A nanobody against a Bacteroidota COG1399 protein

The target is a COG1399 protein from Bacteroidota (Bacteroidetes/Chlorobi subfamily, in a cluster with ribosomal protein L32p), or possibly one domain of it: MKKSNKAFLIPVKGLEPGEHHYDFVVEDTFFEQYAFQDIHHGKVTLSLDIEKESRLMLLLFHFDGNLQLVCDRCLDTYAQPLQGDFRLVVKYGEKKEDISDELATIPYEDSYFDIAQYVYEFILLLLPMKRIHPEDENGNSACNVEMLRKLEDFDENKTDPRWDALKGLKIKK

The starting binder is a nanobody (VHH), numbered sequentially rather than by an antibody scheme: QVQLQESGGGLVQAGGSLRLSCAASGSSSKPHFMGWYRQAPGKQREFVAISRIHSPSYAGSVKGRFTISRDNAKNTVYLQMNSLEPEDTAVYYCNVMNFLGEYWGQGTQVTVSA

Computed backbone of the complex, before any changes:
């Protein structure tokens, strides 16, 4: 967080009213820098559209790309596609405030607006709740079969023969 | 507040075409960004297309088959869906963003039979 990526600075001082567009690429260095602990590899294009009015800017963030995620089922990595849009309103004012994910205030004297923290937070919101390999064209799991077999073997070791014998004793209540 | 009305959904055979429309109404400011998302049964809502300032963007799975367009005089966005596949079966939602907020339509069902 403290080492902001200078590539994610928007020049805002003297920005003319109307429409503006910026393109960014979010790559491995960004994920390492912002402590994406379980995400180290990816390539996500950010297309940023700005509608500038006198005291307000409407920012549309459009993300399109892929991240390497760890599958919750087989524990191997897979390519997770990410696409989505987020809205941010930026107001000019007297103090700097990050009020919410939808509204920020910047001082009139600031030359740049740093979007890196928003990029980080918005990419987090695009992550799926269940992180598993997508099915292939035939509806079959694309999980690593070797890894699934190892997990199956571990689960079978928890069925200790002594444990099975205890189940047969019927615990009296 | 902005009200959205989707139309144009229905049942179509694989390889067919449909055109969705979404009209934005209300006393608020004009929509700045308009797009489409979809949700198949048991799946998360996913991006389809958005009409942006510079050029439209499409999900990879629909690129080349779907075309988004707008009629600003009617505050209406369209989605032309060609070469439809059974995997396109979903509820399609109109999405609109302006300075006041983000708005979603009630959805229109698209069903593509084999």
């Amino acid at each position: 967080m403290k080492k902001s990526n200078k590539a994610f600075l928007i020049p805002v001082k003297g920005l003319e009213p109307g429409e503006h567009h910026y393109d960014f690429v979010v790559e491995d260095t960004f994920f390492e820098q912002y402590a994406f602990q379980d995400i180290h590899h990816g390539k996500v294009t950010l297309s940023l559209d700005i509608e500038k009015e006198s005291r307000l800017m409407l920012l549309l963030f459009h993300f399109d790309g892929n991240l390497q995620l760890v599958c919750d089922r087989c524990l191997d990595t897979y390519a997770q596609p990410l696409q989505g849009d987020f809205r941010l309103v930026v107001k000019y004012g007297e103090k700097k405030e990050d009020i919410s994910d939808e509204l920020a205030t910047i001082p009139y004297e600031d030359s740049y607006f740093d979007i890196a923290q928003y990029v980080y937070e918005f990419i987090l919101l695009l992550l799926p709740m269940k992180r598993i390999h997508p099915e292939d064209e035939n509806g079959n799991s694309a999980c690593n079969v070797e890894m699934l077999r190892k997990l199956e073997d571990f689960d079978e070791n928890k069925t200790d023969p002594r444990w099975d014998a205890l189940k047969g004793l019927k615990i009296k209540k | 507040q902005v009200q959205l009305q989707e139309s144009g959904g229905g049942l179509v055979q694989a390889g067919g075409s449909l055109r969705l429309s979404c009209a934005a109404s209300g006393s608020s400011s004009k929509p700045h960004f308009m797009g489409w998302y979809r949700q198949a049964p048991g799946k998360q809502r996913e991006f389809v297309a958005i009409s942006r300032i510079h050029s439209p963007s499409y999900a990879g799975s629909v690129k080349g088959r779907f075309t988004i367009s707008r009629d600003n005089a009617k505050n209406t966005v369209y989605l032309q869906m060609n070469s439809l596949e059974p995997e396109d079966t979903a509820v399609y939602y109109c999405n609109v963003m302006n300075f006041l907020g983000e708005y979603w339509g009630q959805g229109t069902q698209v069903t593509v039979s084999a």

The site lies mainly on the target's β-strands. It includes the hydrophobic Leu56, Met57, Leu58 and Leu60, the acidic Glu19, Asp49, Glu51 and Asp85, and His21, His62, Gln83 and Arg87. The nanobody meets it with all three complementarity-determining regions (CDRs) and with framework residues Tyr37 and Phe47.

All structures and binding changes here are computed, not measured, and reflect how a model rates each variant's interface. Each variant is made from the best design so far, the incumbent, and compared with it. Mutations are always in the binder.

1. In the Phe33Leu, His54Phe variant, predicted recognition of the target is poorer than in the incumbent, the starting design. Phe33 in CDR1 lies against the target's Asp49, Leu58 and Leu60, whereas leucine reaches only Leu60. In CDR2, the new Phe54 keeps the contact with target His21 and adds His20. Elsewhere, binder Lys30 pairs with target Glu19 and binder Met97 meets target Phe86, but binder Tyr37 loses its hydrogen bond to the target's Asp85 backbone, and binder Ile50 leaves Leu60. Neither mutation can be blamed alone, and both are dropped.

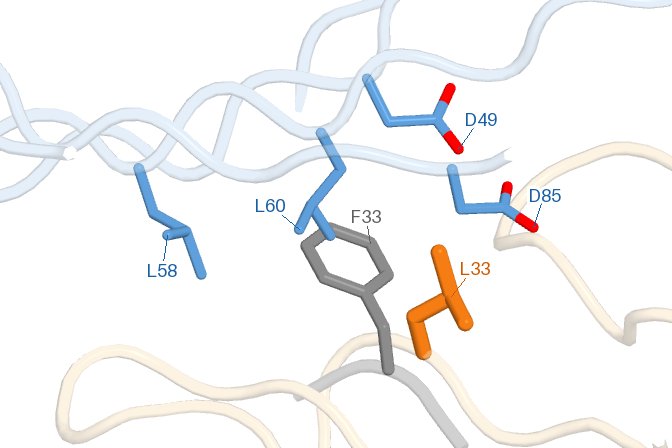
Phe33Leu, with the old side chain in gray, the new one in orange and target Asp49, Leu58, Leu60 and Asp85 in blue. Each close-up shows one of several predicted models, with close polar atoms joined by dashes; the discussion ignores those that don't recur across predictions.

2. Consider Ile53Val, which is predicted to worsen binding. Ile53 in CDR2 rests on the target's Glu19 and Asp49, while valine, one carbon shorter, touches only Glu19. Binder Arg52 gains a hydrogen bond to target Ser47, but this apparently does not compensate for a side chain that covers less and offers the nearby acids no polar partner. Ile53 stays.

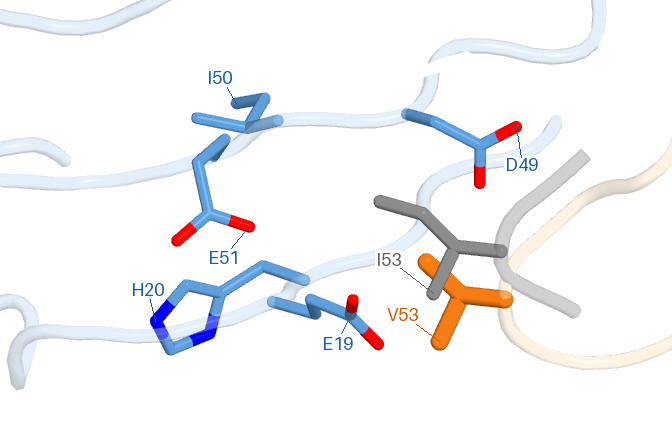
Ile53Val beside target Glu19, Asp49 and Glu51.

3. Here is the call for Arg52His: predicted binding is sharply down. Arg52 in CDR2 forms a salt bridge with the target's Asp49, and with histidine in its place the model finds no reliable binding arrangement. Histidine is shorter and mostly uncharged at neutral pH, so it probably cannot sustain that pairing. The arginine is kept.

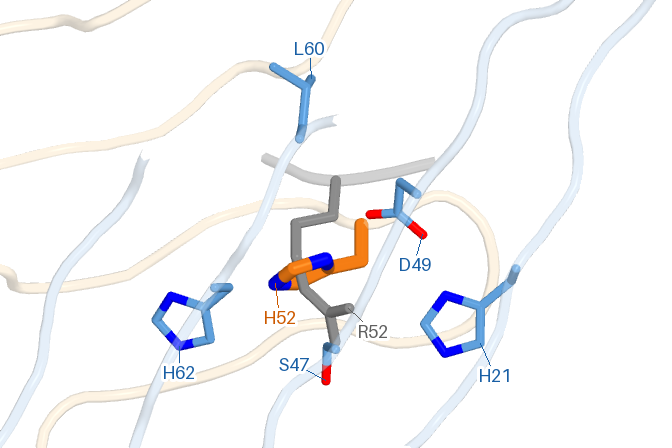
Arg52His among target His21, Ser47, Asp49, Leu60 and His62.

4. Entry for Phe99Trp with Gly101Gln: relative to the incumbent, modelled binding deteriorates severely. Phe99 in CDR3 nestles among the target's Glu51, Glu53, Leu56, Met57 and Leu58, and its backbone hydrogen-bonds to target Arg87, which Gly101 only grazes. The variant cannot be placed with confidence. A larger ring may overfill the space, or a side chain at 101 may disturb the loop. The pair does not separate these possibilities and is discarded.

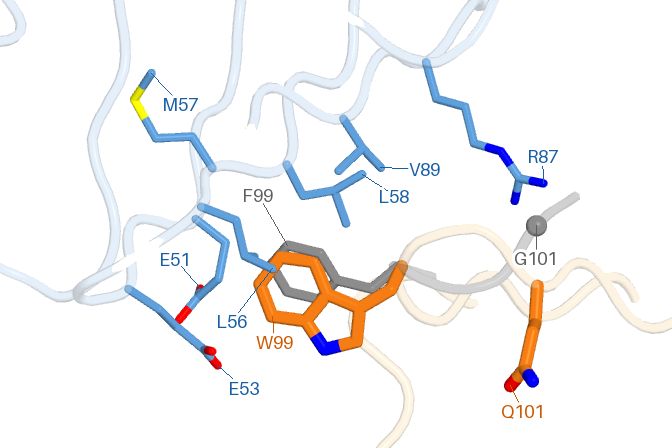
Phe99Trp and Gly101Gln with target Glu51, Glu53, Leu56, Met57, Leu58 and Arg87.

5. The Phe33Ser variant is set against the incumbent, and its predicted binding is superior. Serine gives up the ring's packing on target Asp49 and Leu58 and merely brushes Leu60. As in variant 1, binder Met97 gains target Phe86 while binder Ile50 loses Leu60, but this time Tyr37 keeps its backbone hydrogen bond. The contacts do not readily explain the gain, though a small polar residue may suit the neighborhood of Asp49 better than a bulky hydrophobic one. This variant becomes the incumbent.

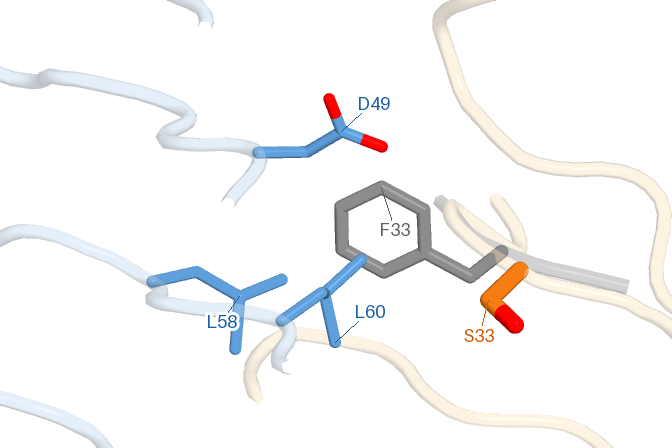
Phe33Ser facing target Asp49, Leu58 and Leu60.

6. Summary for Ile50Leu: a predicted setback. Moving the branch of this CDR2 side chain trades contact with target Asp85 for contact with His62. Binder Arg52 picks up a hydrogen bond to target Ser47, while framework Gln44 loses both its packing on target Pro128 and its hydrogen bond to the Met129 backbone. The losses may outweigh the gains, and the incumbent stands.

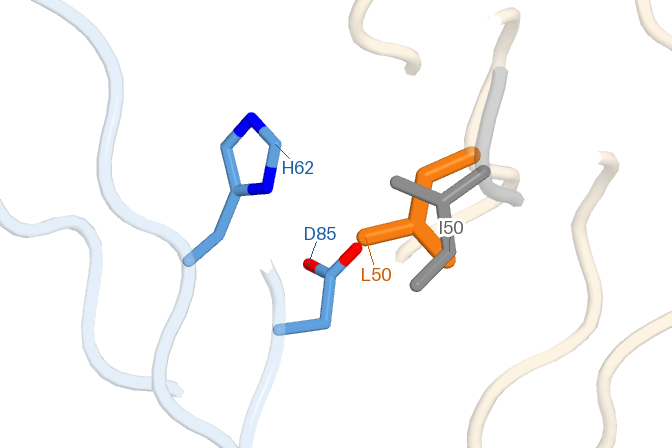
Ile50Leu with target His62 and Asp85.

7. In the Arg52Gln, Gly101Lys variant, predicted recognition is far poorer than in the incumbent. In that design, Arg52 pairs with target Asp49 and leans on His62, and the Gly101 backbone hydrogen-bonds to target Arg87. Glutamine removes the charge facing Asp49, while lysine brings a positive charge near Arg87. No dependable complex emerges, and either change could be responsible. Neither is retained.

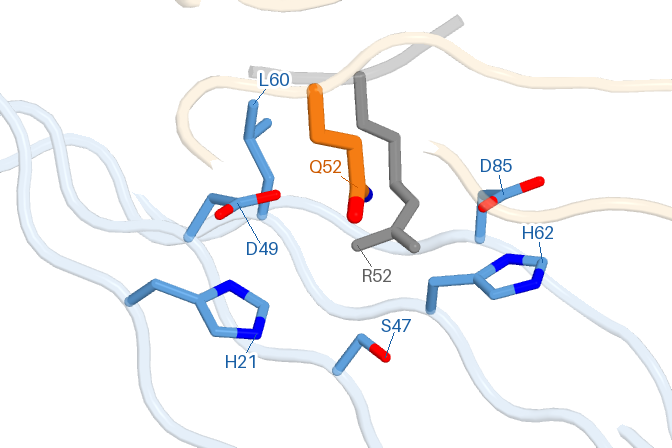
Arg52Gln near target Asp49, Leu60, His62 and Asp85.

8. Consider Arg52Gly, which is expected to weaken binding greatly. Without a side chain, the position can neither pair with target Asp49 nor cover His62, and the model no longer settles on a pose. Together with the histidine result, this suggests that the site depends on arginine's combination of reach and positive charge. Arg52 remains.

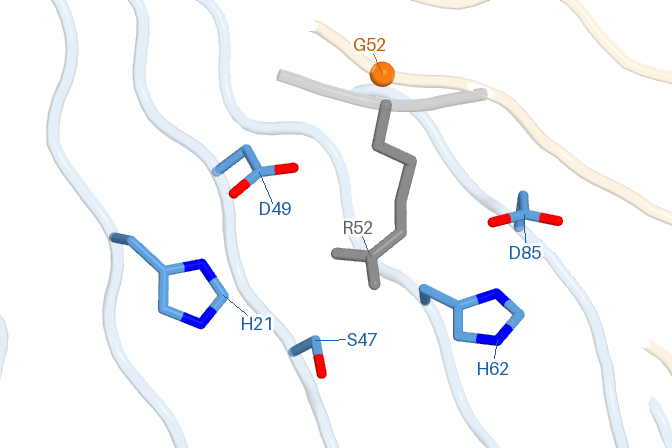
Arg52Gly, laid onto the earlier design's pose, with target Asp49, His62 and Asp85.

9. Here is the call for Ala59Leu: computed binding is steeply down. Ala59 in CDR2 has only marginal contact with target Gln83, yet leucine leaves the placement of the binder uncertain. So light a contact does not account for the loss. One possibility is that extra bulk displaces the neighboring Tyr58, whose backbone hydrogen-bonds to Gln83. Alanine is kept.

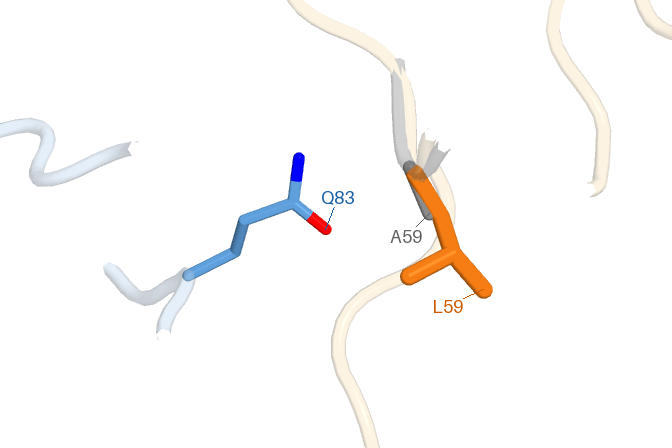
Ala59Leu, superimposed on the earlier design's pose, beside target Gln83.

10. Entry for Glu102Asp: relative to the incumbent, predicted binding persists essentially unchanged. Either acid at this CDR3 position just skims the target's Arg87. Shortening the side chain preserves the negative charge and breaks no close contact, which plausibly explains the tolerance. The incumbent keeps Glu102.

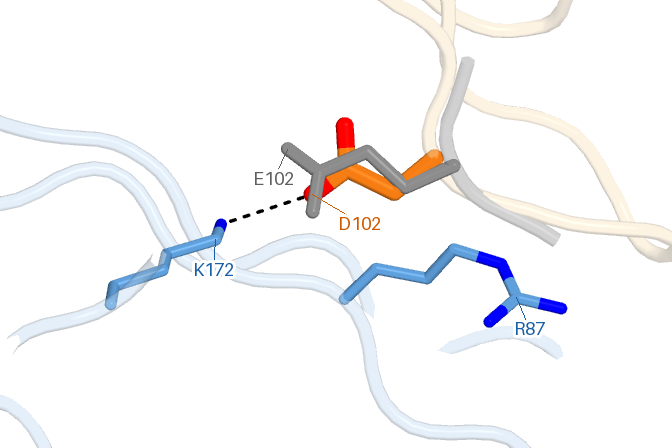
Glu102Asp with target Arg87 and Lys172.

11. The Ser57Phe variant is set against the incumbent, and its modelled binding is far inferior. Ser57 in CDR2 sits against the target's His62. A phenyl ring could in principle stack on a histidine, but this variant yields no trustworthy pose. The likely reading is that a spot already in contact through serine has little room for a ring. The mutation is dropped.

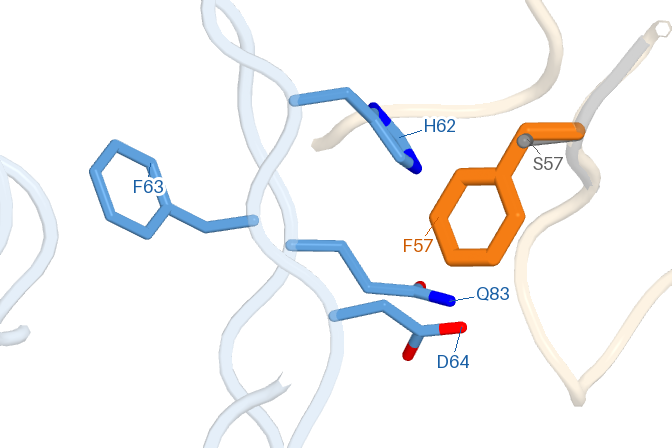
Ser57Phe, placed in the earlier design's pose, near target His62, Asp64 and Gln83.

12. Summary for Gly101Ala: a major predicted setback. The incumbent's Gly101 hydrogen-bonds to target Arg87 through its backbone, and one added methyl group is enough to leave the complex unresolved. Glycine can adopt backbone angles and close approaches that other residues cannot, and CDR3 probably needs one or the other. The change at 101 could therefore have sufficed for the losses in variants 4 and 7. Glycine stays.

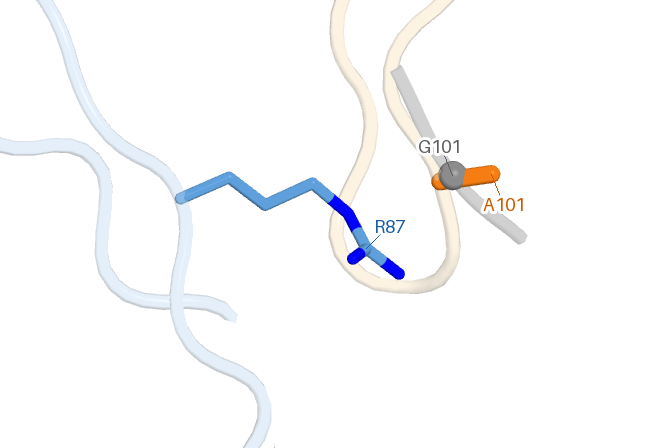
Gly101Ala, overlaid on the earlier design's pose, next to target Arg87.

13. In the Tyr58Trp, Gly101Asp variant, predicted recognition is much poorer than in the incumbent. The backbones of Tyr58 and Gly101 bond to target Gln83 and Arg87, respectively, and with both residues replaced the model offers no convincing arrangement. Aspartate might seem a natural partner for Arg87, but it also removes the glycine. Given the alanine result, little can be learned about Trp58 itself. Both mutations are set aside.

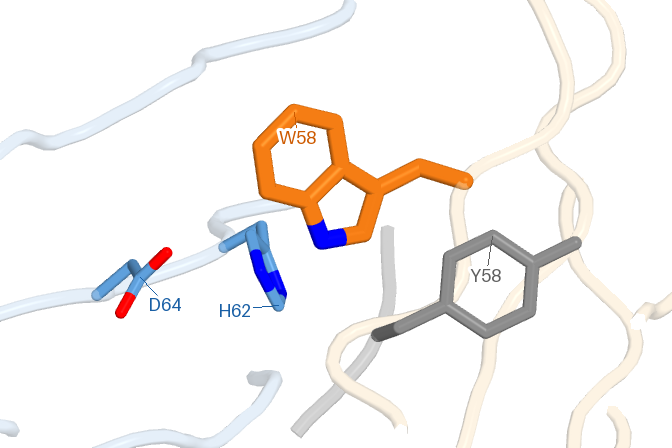
Tyr58Trp, laid onto the earlier design's pose, with target His62 and Asp64.

14. Consider Ile50Leu with Ile53Asn, a pair predicted to improve binding. Leu50 now touches target His62 while keeping Asp85. Asn53 gives up isoleucine's contact with target Asp49 but stays against Glu19 and hydrogen-bonds to it, as an amide can and a hydrocarbon cannot. Binder Arg52 moves off target His62 onto Leu60 and forms hydrogen bonds to the backbones of Leu60 and Phe61. Since Ile50Leu alone fares worse on the same background, Asn53 makes the difference, although whether it needs Leu50 is untested. Both mutations pass into the new incumbent.

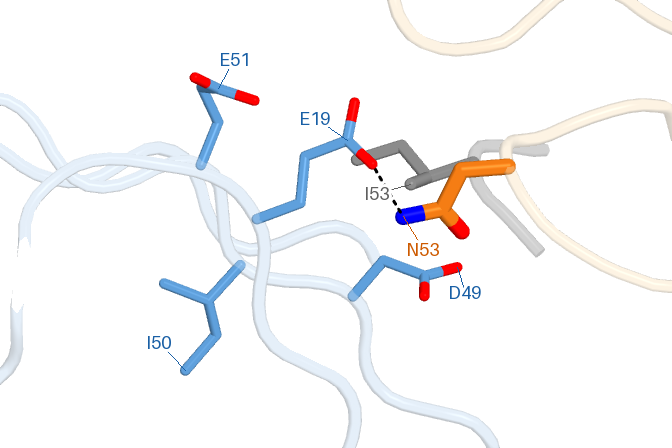
Ile53Asn beside target Glu19, Asp49 and Glu51.

15. Here is the call for Ser57Glu with Phe99Leu: predicted binding is far down. Glu57 still touches target His62, and Leu99 retains the backbone hydrogen bond to Arg87. However, leucine reaches only the target's Leu56, abandoning Glu51, Glu53, Met57 and Leu58. Binder Arg52 also loses its hydrogen bond to the Phe61 backbone and a salt bridge with Asp85, and binder Tyr58 lets go of Gln83. The missing ring is a plausible cause, but so is a new acid near Arg52 on an already acidic surface. Neither mutation is carried forward.

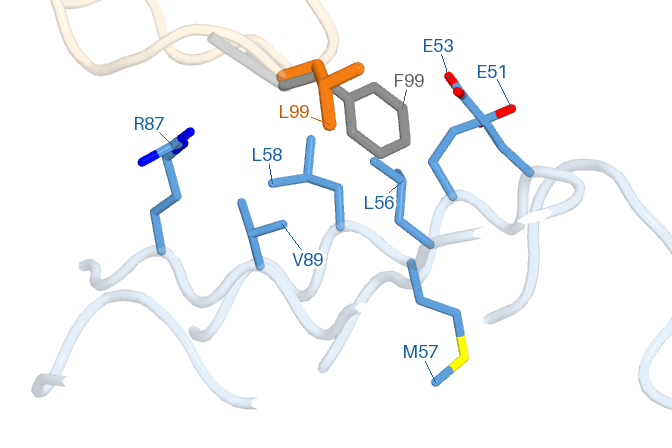
Phe99Leu among target Glu51, Glu53, Leu56, Met57, Leu58 and Arg87.

16. Entry for Asn53Val with Gly101Tyr: relative to the incumbent, computed binding deteriorates drastically. Valine cannot make asparagine's hydrogen bond to target Glu19, and tyrosine puts a large ring where glycine's backbone meets target Arg87. The binder has no well-defined position in the model. Earlier variants cast suspicion on both changes, particularly the loss of glycine, but their shares are unknown. The incumbent is unchanged.

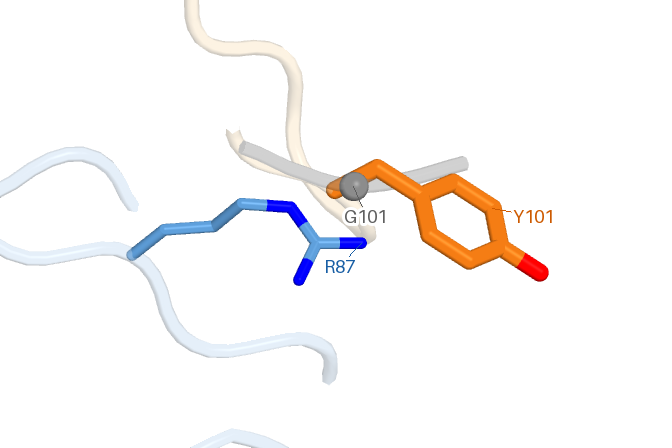
Gly101Tyr, superimposed on the earlier design's pose, next to target Arg87.

17. The Glu102Leu variant is set against the incumbent, and its predicted binding is greatly inferior. Glu102 makes only glancing contact with target Arg87, yet leucine leaves no credible pose, so direct contacts do not explain the result. Because aspartate is tolerated in variant 10, a negative charge near Arg87, or a polar residue's influence on the shape of CDR3, may be what matters. Glutamate is retained.

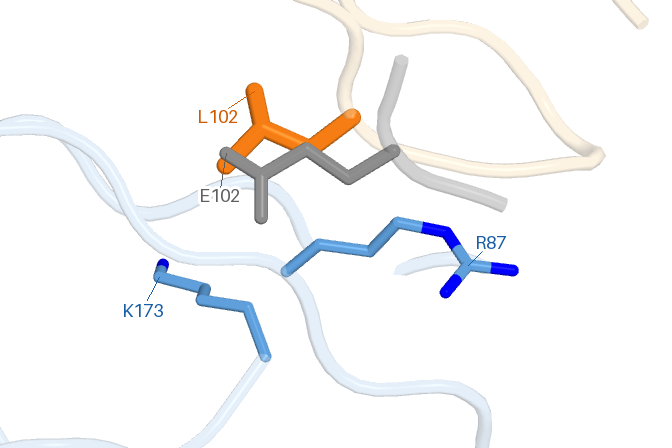
Glu102Leu with target Arg87 and Lys173.

The best design overall is variant 14, which carries Phe33Ser, Ile50Leu and Ile53Asn. Its interface is modelled with confidence, and it is predicted to bind far better than the starting nanobody.

Its sequence is: QVQLQESGGGLVQAGGSLRLSCAASGSSSKPHSMGWYRQAPGKQREFVALSRNHSPSYAGSVKGRFTISRDNAKNTVYLQMNSLEPEDTAVYYCNVMNFLGEYWGQGTQVTVSA

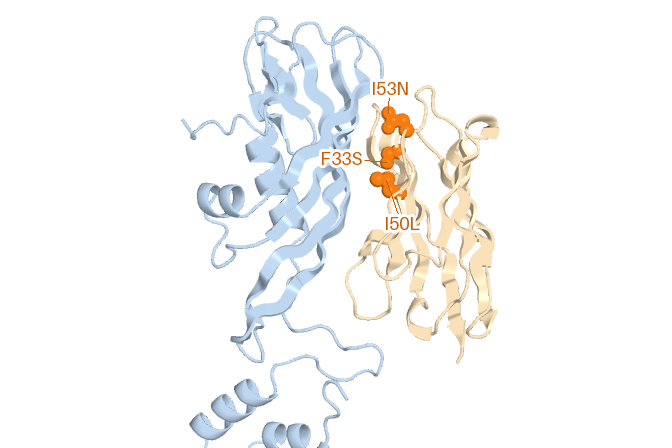
The whole final complex, with the target in pale blue, the binder in pale orange and side chains that differ from the start as orange spheres.

The predictions favor a binder that meets this target's acids with charged or hydrogen-bonding groups. Arg52 is central, bridging the target's Asp49 and Asp85 and bonding to the backbone of Leu60 and Phe61. Asn53, favored in the company of Leu50, hydrogen-bonds to target Glu19, and binder Lys30 forms a salt bridge with the same acid. Binder His54 bonds to Asp49, and Tyr37 to Asp85.

The target's hydrophobic residues are covered by binder Phe99, around Leu56, Met57 and Leu58, and by Met97, on Leu60 and Phe86. Phenylalanine is the safest choice at 99, although its replacements appear only in paired mutations. Target Arg87 is held by the backbones of Asn98, Phe99 and Gly101, and target Gln83 by that of Tyr58. The models favor glycine at 101, an acid at 102 and small residues at 33, 57 and 59.

The changes to avoid, on these predictions, are replacing Arg52, adding any side chain at 101, adding bulk at 57 or 59, and placing valine at 53 or leucine at 102. Contact alone is a poor guide to importance here, since the well-packed Phe33 is better replaced by serine, while the lightly engaged Ala59 and Glu102 do not tolerate leucine.